Student: How does a nanobody grip a site where charged side chains, which water solvates well, sit among small hydrophobic ones and the exposed backbone of a strand? The target is the protein TonB from Alphaproteobacteria.

Target sequence: MMVCAGMVMAAGPMLAAPAAFAGDAGLVAKKRVAPVYPRGAERRKIEGHVVVTYNVNTDGSVSDVAVAEAVPEGVFDDAAVKAVSKWKYKPIESPVKGARAKIGFKLQS

Starting nanobody: QVQLQESGGGLVQAGGSLRLSCAASGRTSSIFAMGWFRQAPGKEREFVAAIILSGGYRKYVDSVKGRFTISRDNSKNTVYLEMNSLKPEDTAVYYCGAGADNVYYLNYADEYAYWGQGTQVTVSS

Modelled complex:
């Protein structure tokens, strides 16, 4: 199955950990922070996802973090971008532009 | 301790433009996010725009999207708010806020630990 790497945050043993583009050619994660489930959304049992785009600089830092899709809009955006903004990769010879991560928010029932 | 100083406010006619600046000093390495909030007389402070310093993610309240741009100076701890197509309802005191890693909702003023003294923006019709 050829899939852009997706990440689903599950609150249970179903390891939906941030499995973002670990398979991207040339990108090796040094630090991958998982998003924190928003307490208001957890309390109201809201689930969804965010697609985050970003660039990877040659020093391995991320830049130009943006939201390409958020479902529902305005609920998980900040949690997703806060996590991705802290991601680090091993240094690379040339910048990677347009990396994507789908970050899922799913409650364990 | 972080200190914030806003500048760039003033009086402008509707349709005009202003650029606000917020310079941060002190222990600025702990800052995760900076934002602009505004307060009109008799109202609560409301969110305008914010930026996460690492990664550069930007967020805006809907009423200013397409008109306002938040940005930062690469070599300084200074954040800017470029305000175009100004309207009388944009009249307010604009405050710069800064928060550490404990900011989870960029649009919640209560999560920002440091604030400037504010700069007045007045838009005449």
């Amino acid at each position: 199955m050829m899939v852009c790497a997706g990440m689903v945050m599950a609150a249970g043993p179903m390891l939906a950990a941030p499995a973002a583009f670990a398979g991207d050619a040339g990108l090796v994660a040094k630090k991958r922070v998982a998003p924190v489930y928003p307490r208001g959304a957890e309390r109201r049992k809201i689930e969804g996802h965010v697609v985050v785009t970003y660039n990877v600089n040659t020093d391995g830092s991320v830049s130009d973090v943006a939201v390409a899709e958020a479902v529902p809009e305005g609920v998980f955006d900040d949690a997703a971008v806060k996590a991705v903004s802290k991601w680090k990769y091993k240094p690379i010879e040339s910048p990677v532009k347009g990396a994507r991560a789908k970050i899922g928010f799913k409650l364990q029932s | 301790q972080v200190q914030l100083q806003e500048s760039g406010g003033g009086l402008v006619q509707a349709g005009g433009s202003l650029r606000l600046s917020c310079a941060a000093s002190g222990r600025t390495s702990s800052i995760f996010a900076m934002g602009w909030f505004r307060q009109a007389p008799g109202k609560e402070r409301e969110f305008v725009a914010a930026i996460i310093l690492s990664g550069g993610y930007r967020k805006y309240v809907d009423s200013v999207k397409g008109r306002f741009t938040i940005s930062r100076d690469n070599s300084k701890n200074t954040v800017y708010l470029e305000m175009n197509s100004l309207k009388p309802e944009d009249t307010a005191v604009y405050y710069c806020g800064a928060g550490a890693d404990n900011v989870y909702y960029l649009n919640y003023a209560d999560e920002y630990a440091y604030w400037g003294q504010g700069t007045q923006v007045t838009v005449s019709s």

Tutor: It has to repay the cost of displacing water with well-placed polar partners and close packing. Every structure and outcome here reflects a computational prediction, not a laboratory measurement. Numbering runs sequentially along each chain, without an antibody scheme.

At the start, the binder's CDR2 loop meets the target backbone at Asp64 and Val65, and its Lys59 pairs with target Asp78. CDR1 and CDR3 gather around target Lys82 and Lys86. All substitutions are in the binder, and each design is compared with the current lead, initially this starting sequence.

Student: What does Ser54Asn/Gly56His/Tyr105Thr do?

Tutor: It is predicted to destabilize the complex greatly. Ser54 in CDR2 hydrogen-bonds to the backbone of target Ser85, while Gly56 and Tyr105 only graze the target. The variant has no reliable docked arrangement, so its new contacts are unknown.

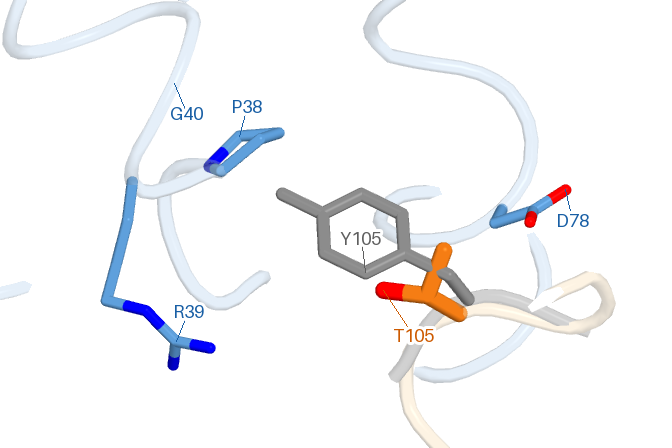
Tyr105Thr near target Pro38, Arg39, Gly40 and Asp78, with the old side chain gray, the new one orange and target residues blue. The close-ups each come from a single predicted structure, whose polar contacts are dashed; the text goes by what most predictions agree on, which may be fewer bonds.

Student: And Gly56Glu/Tyr57Phe/Tyr105Arg/Leu106Phe?

Tutor: A large destabilization is predicted. Tyr57 lies against target Val65, Ala66, Val67 and Val81, a hydrophobic patch that phenylalanine should also suit. The cause may lie in the other substitutions, but the variant cannot be placed well enough to tell.

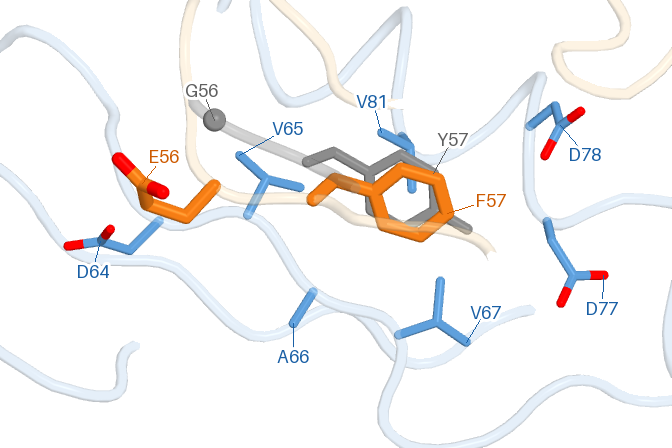
Tyr57Phe and Gly56Glu near target Val65, Val67 and Val81.

Student: What about Tyr57Val/Asn102Gln/Leu106Asn?

Tutor: These are predicted to destabilize the complex severely. Valine has less reach than Tyr57, and asparagine replaces the Leu106 side chain that rests against target Asp78. Lost packing is plausible, though the variant's position is uncertain.

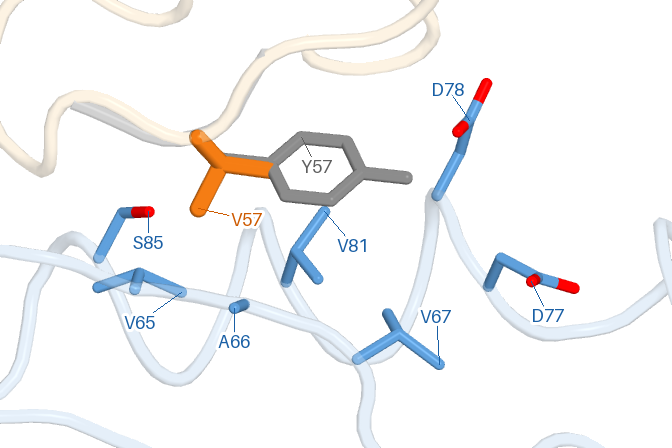
Tyr57Val near target Val65, Ala66, Val67 and Val81.

Student: How does Gly55Ser/Tyr104Glu/Tyr108Asn fare?

Tutor: It is predicted to stabilize the complex greatly and becomes the current lead. Ser55 keeps glycine's backbone hydrogen bonds to target Asp64 and Val65, adds packing with Val65 and Ser85, and hydrogen-bonds to Ser85. Binder Ile52 also gains contact with target Lys82.

In exchange, Glu104 gives up tyrosine's packing with target Val36 and Lys82, and binder Asp101 loses its salt bridge to Lys82. Position 108 makes no lasting contact either way. Serine is the likeliest contributor, but the three changes are not separated.

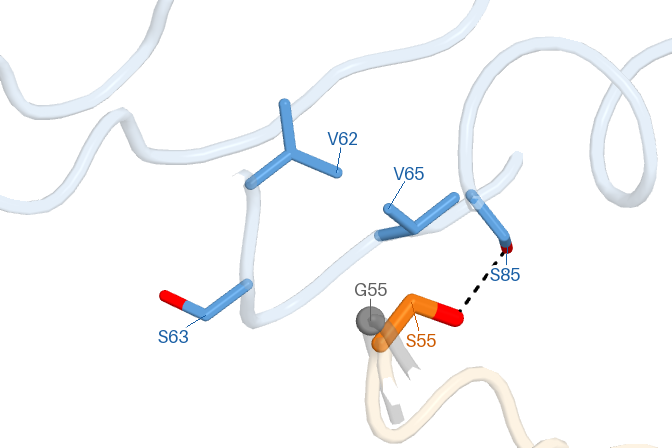
Gly55Ser beside target Val62, Ser63, Val65 and Ser85.

Student: What follows from Ser55His/Val103Leu/Glu104Asp/Tyr105Phe?

Tutor: The complex is predicted to be much less stable, with no dependable placement. Ser55 sits between the target's strand and helix, where a histidine ring may not fit. Three CDR3 residues change too, including Val103, whose backbone bonds to target Lys82.

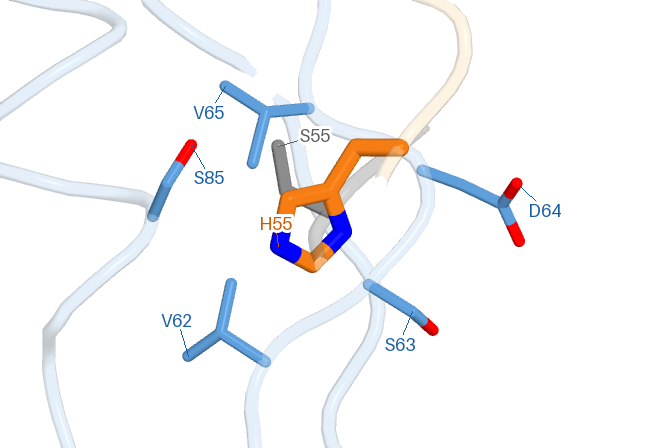
Ser55His beside target Asp64, Val65 and Ser85.

Student: And Ile52Val/Ser55Tyr/Gly56Arg?

Tutor: Strong destabilization is expected. Valine shortens the side chain touching target Val81 and Lys82, while two small CDR2 residues become bulky. Crowding could explain why the variant finds no clear seat.

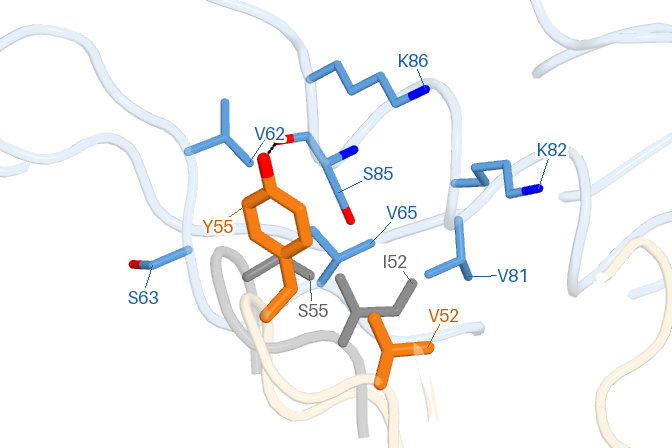
Ser55Tyr and Ile52Val near target Val65, Val81, Lys82 and Ser85.

Student: What happens with Phe32Tyr/Tyr57Gly/Asp101Arg/Asn107Val?

Tutor: Together they are predicted to destabilize the complex markedly. Asp101 forms a salt bridge with target Lys86, so arginine would bring like charges together. Glycine also removes the Tyr57 ring from the valine patch. Either might account for the unresolved docking.

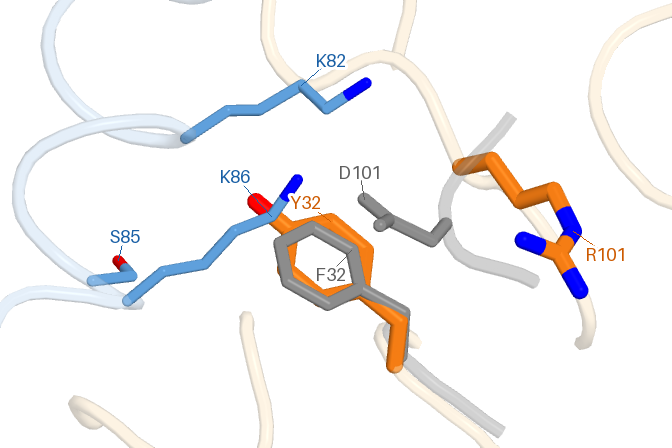
Asp101Arg and Phe32Tyr near target Lys82, Ser85 and Lys86.

Student: How about Phe32Tyr/Gly56Arg/Tyr57Met/Leu106Ile?

Tutor: The prediction is a far less stable complex, with no trustworthy geometry. Methionine is hydrophobic but lacks the flat face of Tyr57. Arginine may also strain CDR2, since Gly56 can adopt backbone angles that other residues resist.

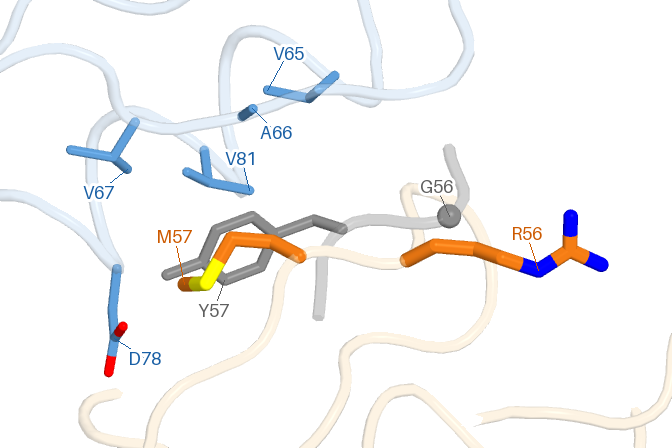
Tyr57Met and Gly56Arg near target Val65, Val67 and Val81.

Student: And Ser55Tyr/Asp101Ser/Val103Lys/Leu106Phe?

Tutor: This set is predicted to destabilize the complex sharply. It removes the charge paired with target Lys86, puts a lysine near target Lys82 and replaces the serine bonded to target Ser85. Each is a plausible cost, but the new contacts cannot be read.

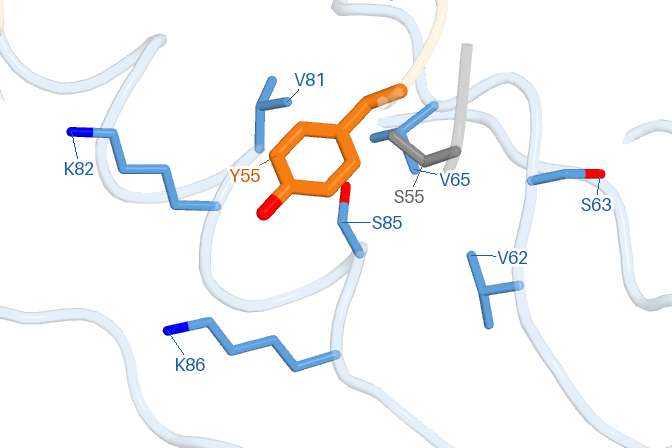
Ser55Tyr near target Val62, Val65 and Ser85.

Student: What does Phe32Leu/Leu53Pro/Tyr105Asn/Asn107Ser do?

Tutor: It is predicted to stabilize the complex and takes over as the current lead. In CDR1, Leu32 keeps phenylalanine's contact with target Lys82 but not with Lys86. Pro53, like the leucine before it, has no steady target contact, and Asn105 and Ser107 only brush target Asp78.

Elsewhere, binder Glu104 gains a salt bridge to target Lys82, while Ile52 loosens from target Val81 and Lys82. The new charge pair may outweigh the lost packing, and proline may stiffen CDR2, but no single substitution can be credited.

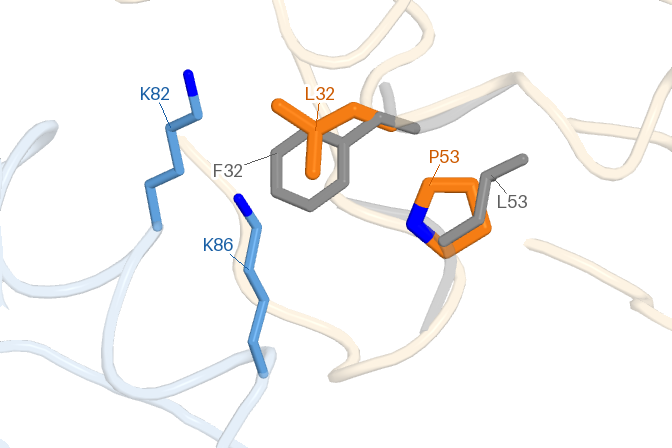
Phe32Leu and Leu53Pro, shown with target Lys82 and Lys86.

Student: What about Leu32Ile/Ser55Glu/Gly56Arg/Asp101Tyr?

Tutor: A steep loss of stability is predicted, and the binder's placement is unclear. Glutamate at 55 would bring negative charge near target Asp64, while tyrosine at 101 cannot keep the salt bridge to target Lys86.

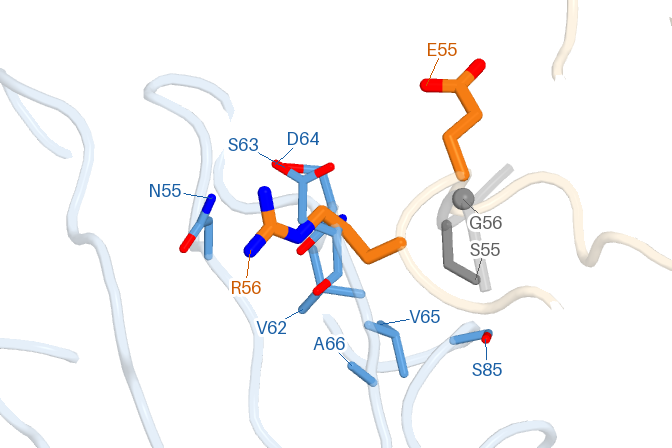
Ser55Glu and Gly56Arg near target Asp64, Val65 and Ser85.

Student: And Ser55Asn/Tyr57Asn/Asp101Leu/Asn102Lys?

Tutor: These are predicted to destabilize the complex heavily, leaving no credible arrangement. Polar asparagine seems a poor replacement for Tyr57 against target Val65 and Val81. CDR3 also loses an acid and gains a base beside the target's lysines.

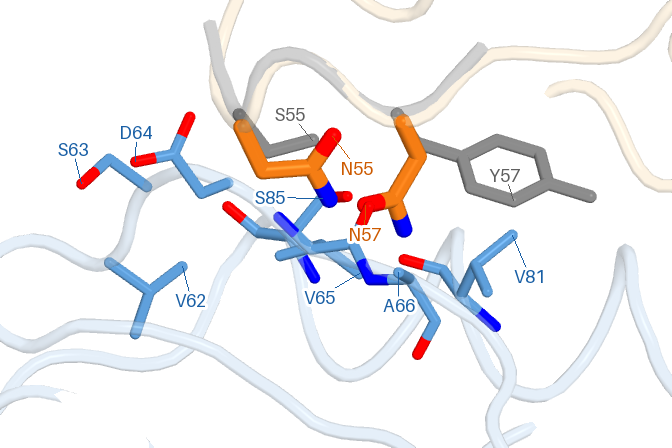
Ser55Asn and Tyr57Asn near target Val65, Val81 and Ser85.

Student: How does Leu32Pro/Asp101Glu/Glu104Tyr/Leu106Trp compare?

Tutor: Its complex is predicted to be far less stable. Glu101 keeps its charge but is longer, and Tyr104 forfeits the salt bridge to target Lys82. The starting design accommodates that tyrosine, however, so the lack of a settled position may owe more to the other changes.

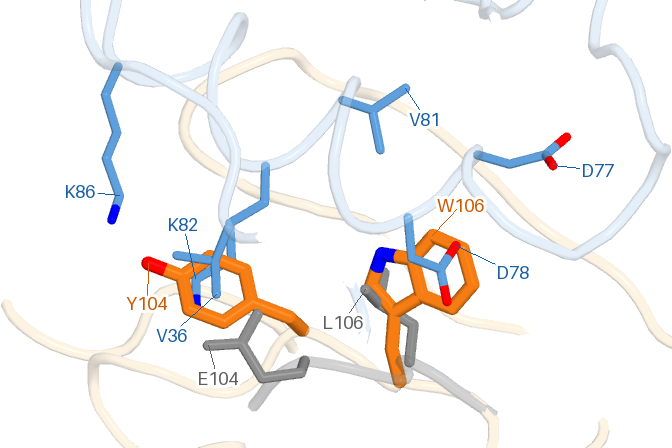
Glu104Tyr and Leu106Trp near target Val36, Asp78 and Lys82.

Student: What comes of Ser54Asp/Ser55Lys/Gly56Leu/Tyr57Arg?

Tutor: Major destabilization is predicted. This rewrites the CDR2 stretch that meets the target strand, putting charges where Ser55 and Tyr57 touch target Val65. Burying them would probably be costly, though no firm structure emerges to show it.

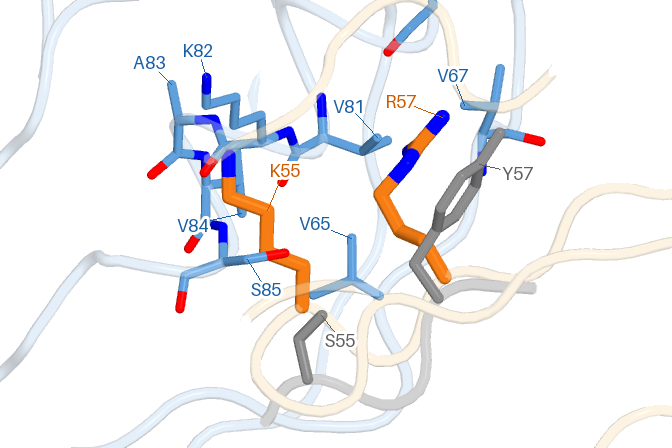
Ser55Lys and Tyr57Arg near target Val65, Val81 and Ser85.

Student: And Leu32Gln/Ile52Asn/Gly56Val/Asp101Tyr?

Tutor: They are predicted to destabilize the complex substantially, and the docking is ambiguous. Two hydrophobic residues near target Lys82 turn polar, and the acid facing target Lys86 disappears. A lysine offers both a nonpolar stem and a charged tip, so both kinds of contact may suffer.

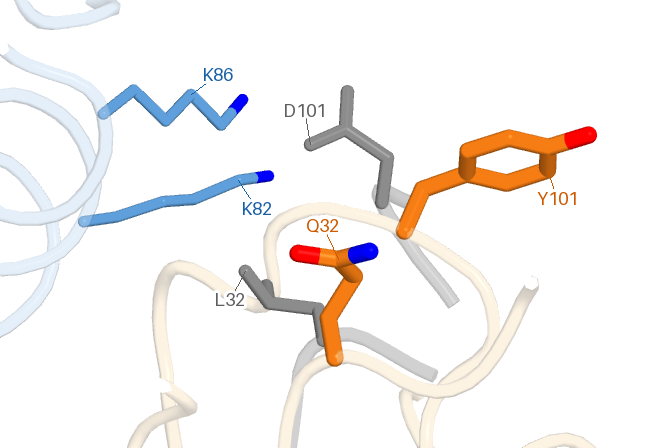
Asp101Tyr and Leu32Gln near target Lys82 and Lys86.

Student: What does Ser55Leu/Val103Tyr/Glu104Gln do?

Tutor: Predicted stability falls a long way. Leucine lacks the hydroxyl that can bond to target Ser85, and glutamine lacks the charge that pairs with target Lys82. With the variant poorly located, these remain inferences.

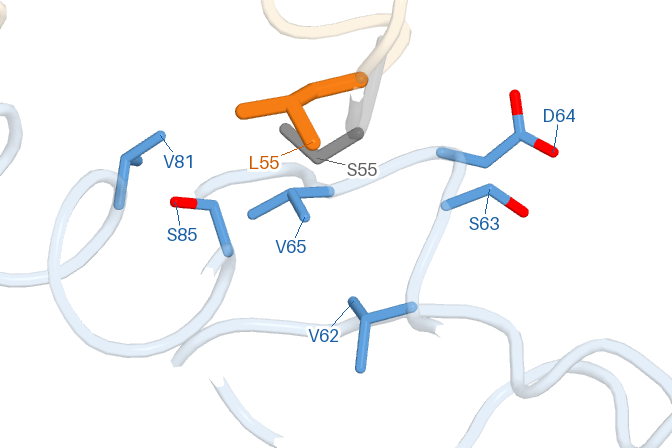
Ser55Leu beside target Asp64, Val65 and Ser85.

Student: And Ile52Val/Ser55Met/Glu104Gln?

Tutor: This too is predicted to destabilize the complex greatly, without a well-defined fit. Ile52 touches the target only lightly in the current lead, so suspicion falls on the longer side chain at 55 and the lost pairing with target Lys82.

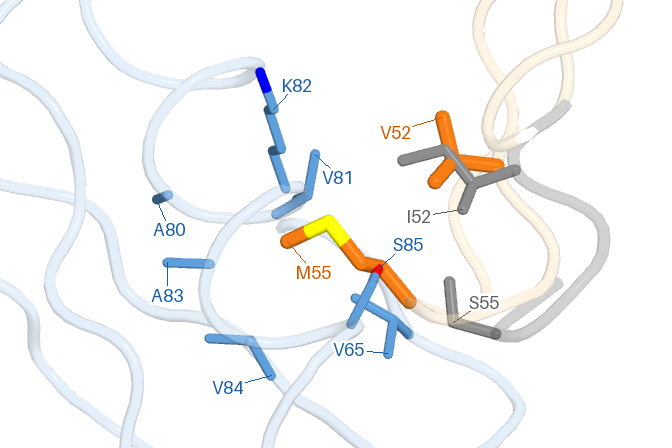
Ser55Met and Ile52Val near target Val65, Val81 and Ser85.

Student: What about Leu32Phe/Glu104Pro/Asn105Tyr?

Tutor: A large destabilization is predicted, although the contacts can be read here. Phe32 reaches target Lys82, Ser85 and Lys86, Tyr105 meets target Pro38, and binder Ile52 gains packing with target Lys82 and Ser85. Pro104, however, loses the salt bridge and only skims the target.

Phe32 and Tyr105 both occur in earlier leads, which points toward the proline, perhaps through lost charge or a distorted CDR3. More packing does not ensure a better prediction.

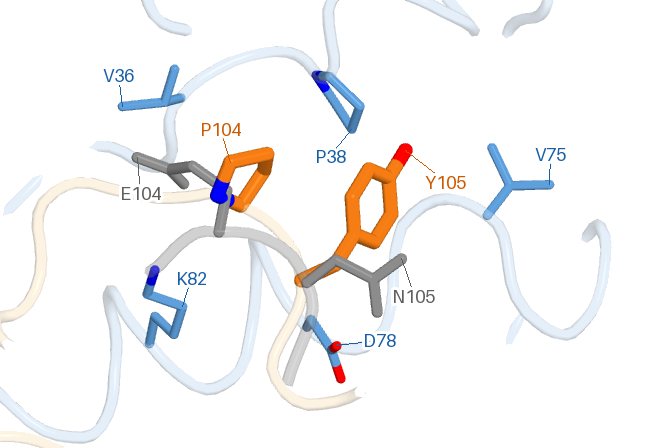
Glu104Pro and Asn105Tyr near target Pro38, Asp78 and Lys82.

Student: How does Ser54Met/Ser55Leu/Gly56Leu/Asn105Arg fare?

Tutor: It is predicted to destabilize the complex considerably, with no convincing placement. Three small CDR2 residues become large and hydrophobic, which may keep the loop from reaching the target backbone at Asp64 and Val65.

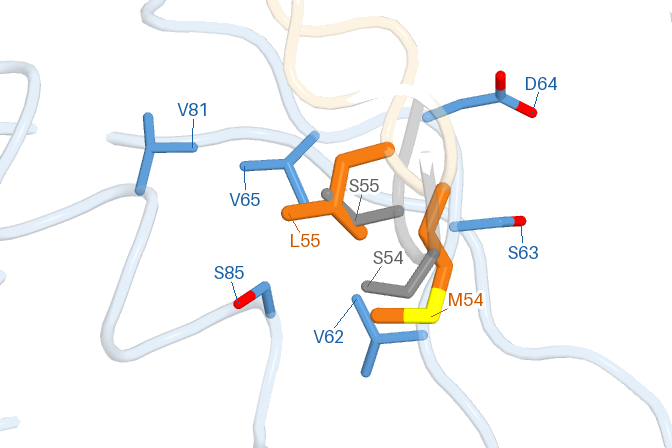
Ser55Leu and Ser54Met near target Val62, Val65 and Ser85.

Student: Which design is best overall?

Tutor: The one carrying Gly55Ser/Tyr104Glu/Tyr108Asn together with Phe32Leu/Leu53Pro/Tyr105Asn/Asn107Ser. Its interface is modelled with confidence, and its complex is predicted to be far more stable than the starting one.

Its sequence: QVQLQESGGGLVQAGGSLRLSCAASGRTSSILAMGWFRQAPGKEREFVAAIIPSSGYRKYVDSVKGRFTISRDNSKNTVYLEMNSLKPEDTAVYYCGAGADNVENLSNADEYAYWGQGTQVTVSS

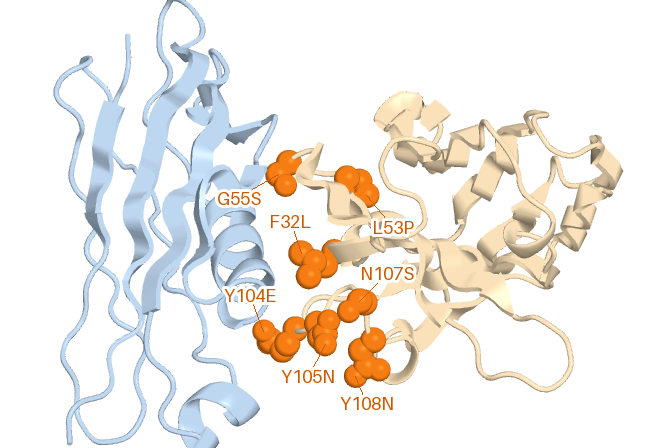
The whole final complex, with the target pale blue, the binder pale orange and side chains that differ from the start as orange spheres.

Student: So what does this target want from a binder?

Tutor: The predictions favor a compact CDR2 whose backbone bonds to target Asp64 and Val65. Serine at 55 adds a bond to target Ser85, Gly56 stays small, and aromatic Tyr57 covers target Val65 and Val81.

Along the target helix, they favor complementary charges: binder Lys59 for Asp78, Glu104 for Lys82 and Asp101 for Lys86. Hydrophobic binder residues Leu32 and Leu106 rest against target Lys82 and Asp78 respectively, and the CDR3 backbone at 101, 103 and 106 supplies hydrogen bonds to that same pair.

Because substitutions always come in groups, the cautions are inferences. The predictions argue against anything larger than serine at 55, replacing Gly56, Tyr57, Asp101 or Leu106, proline at 104, and positive charge near the target's lysines.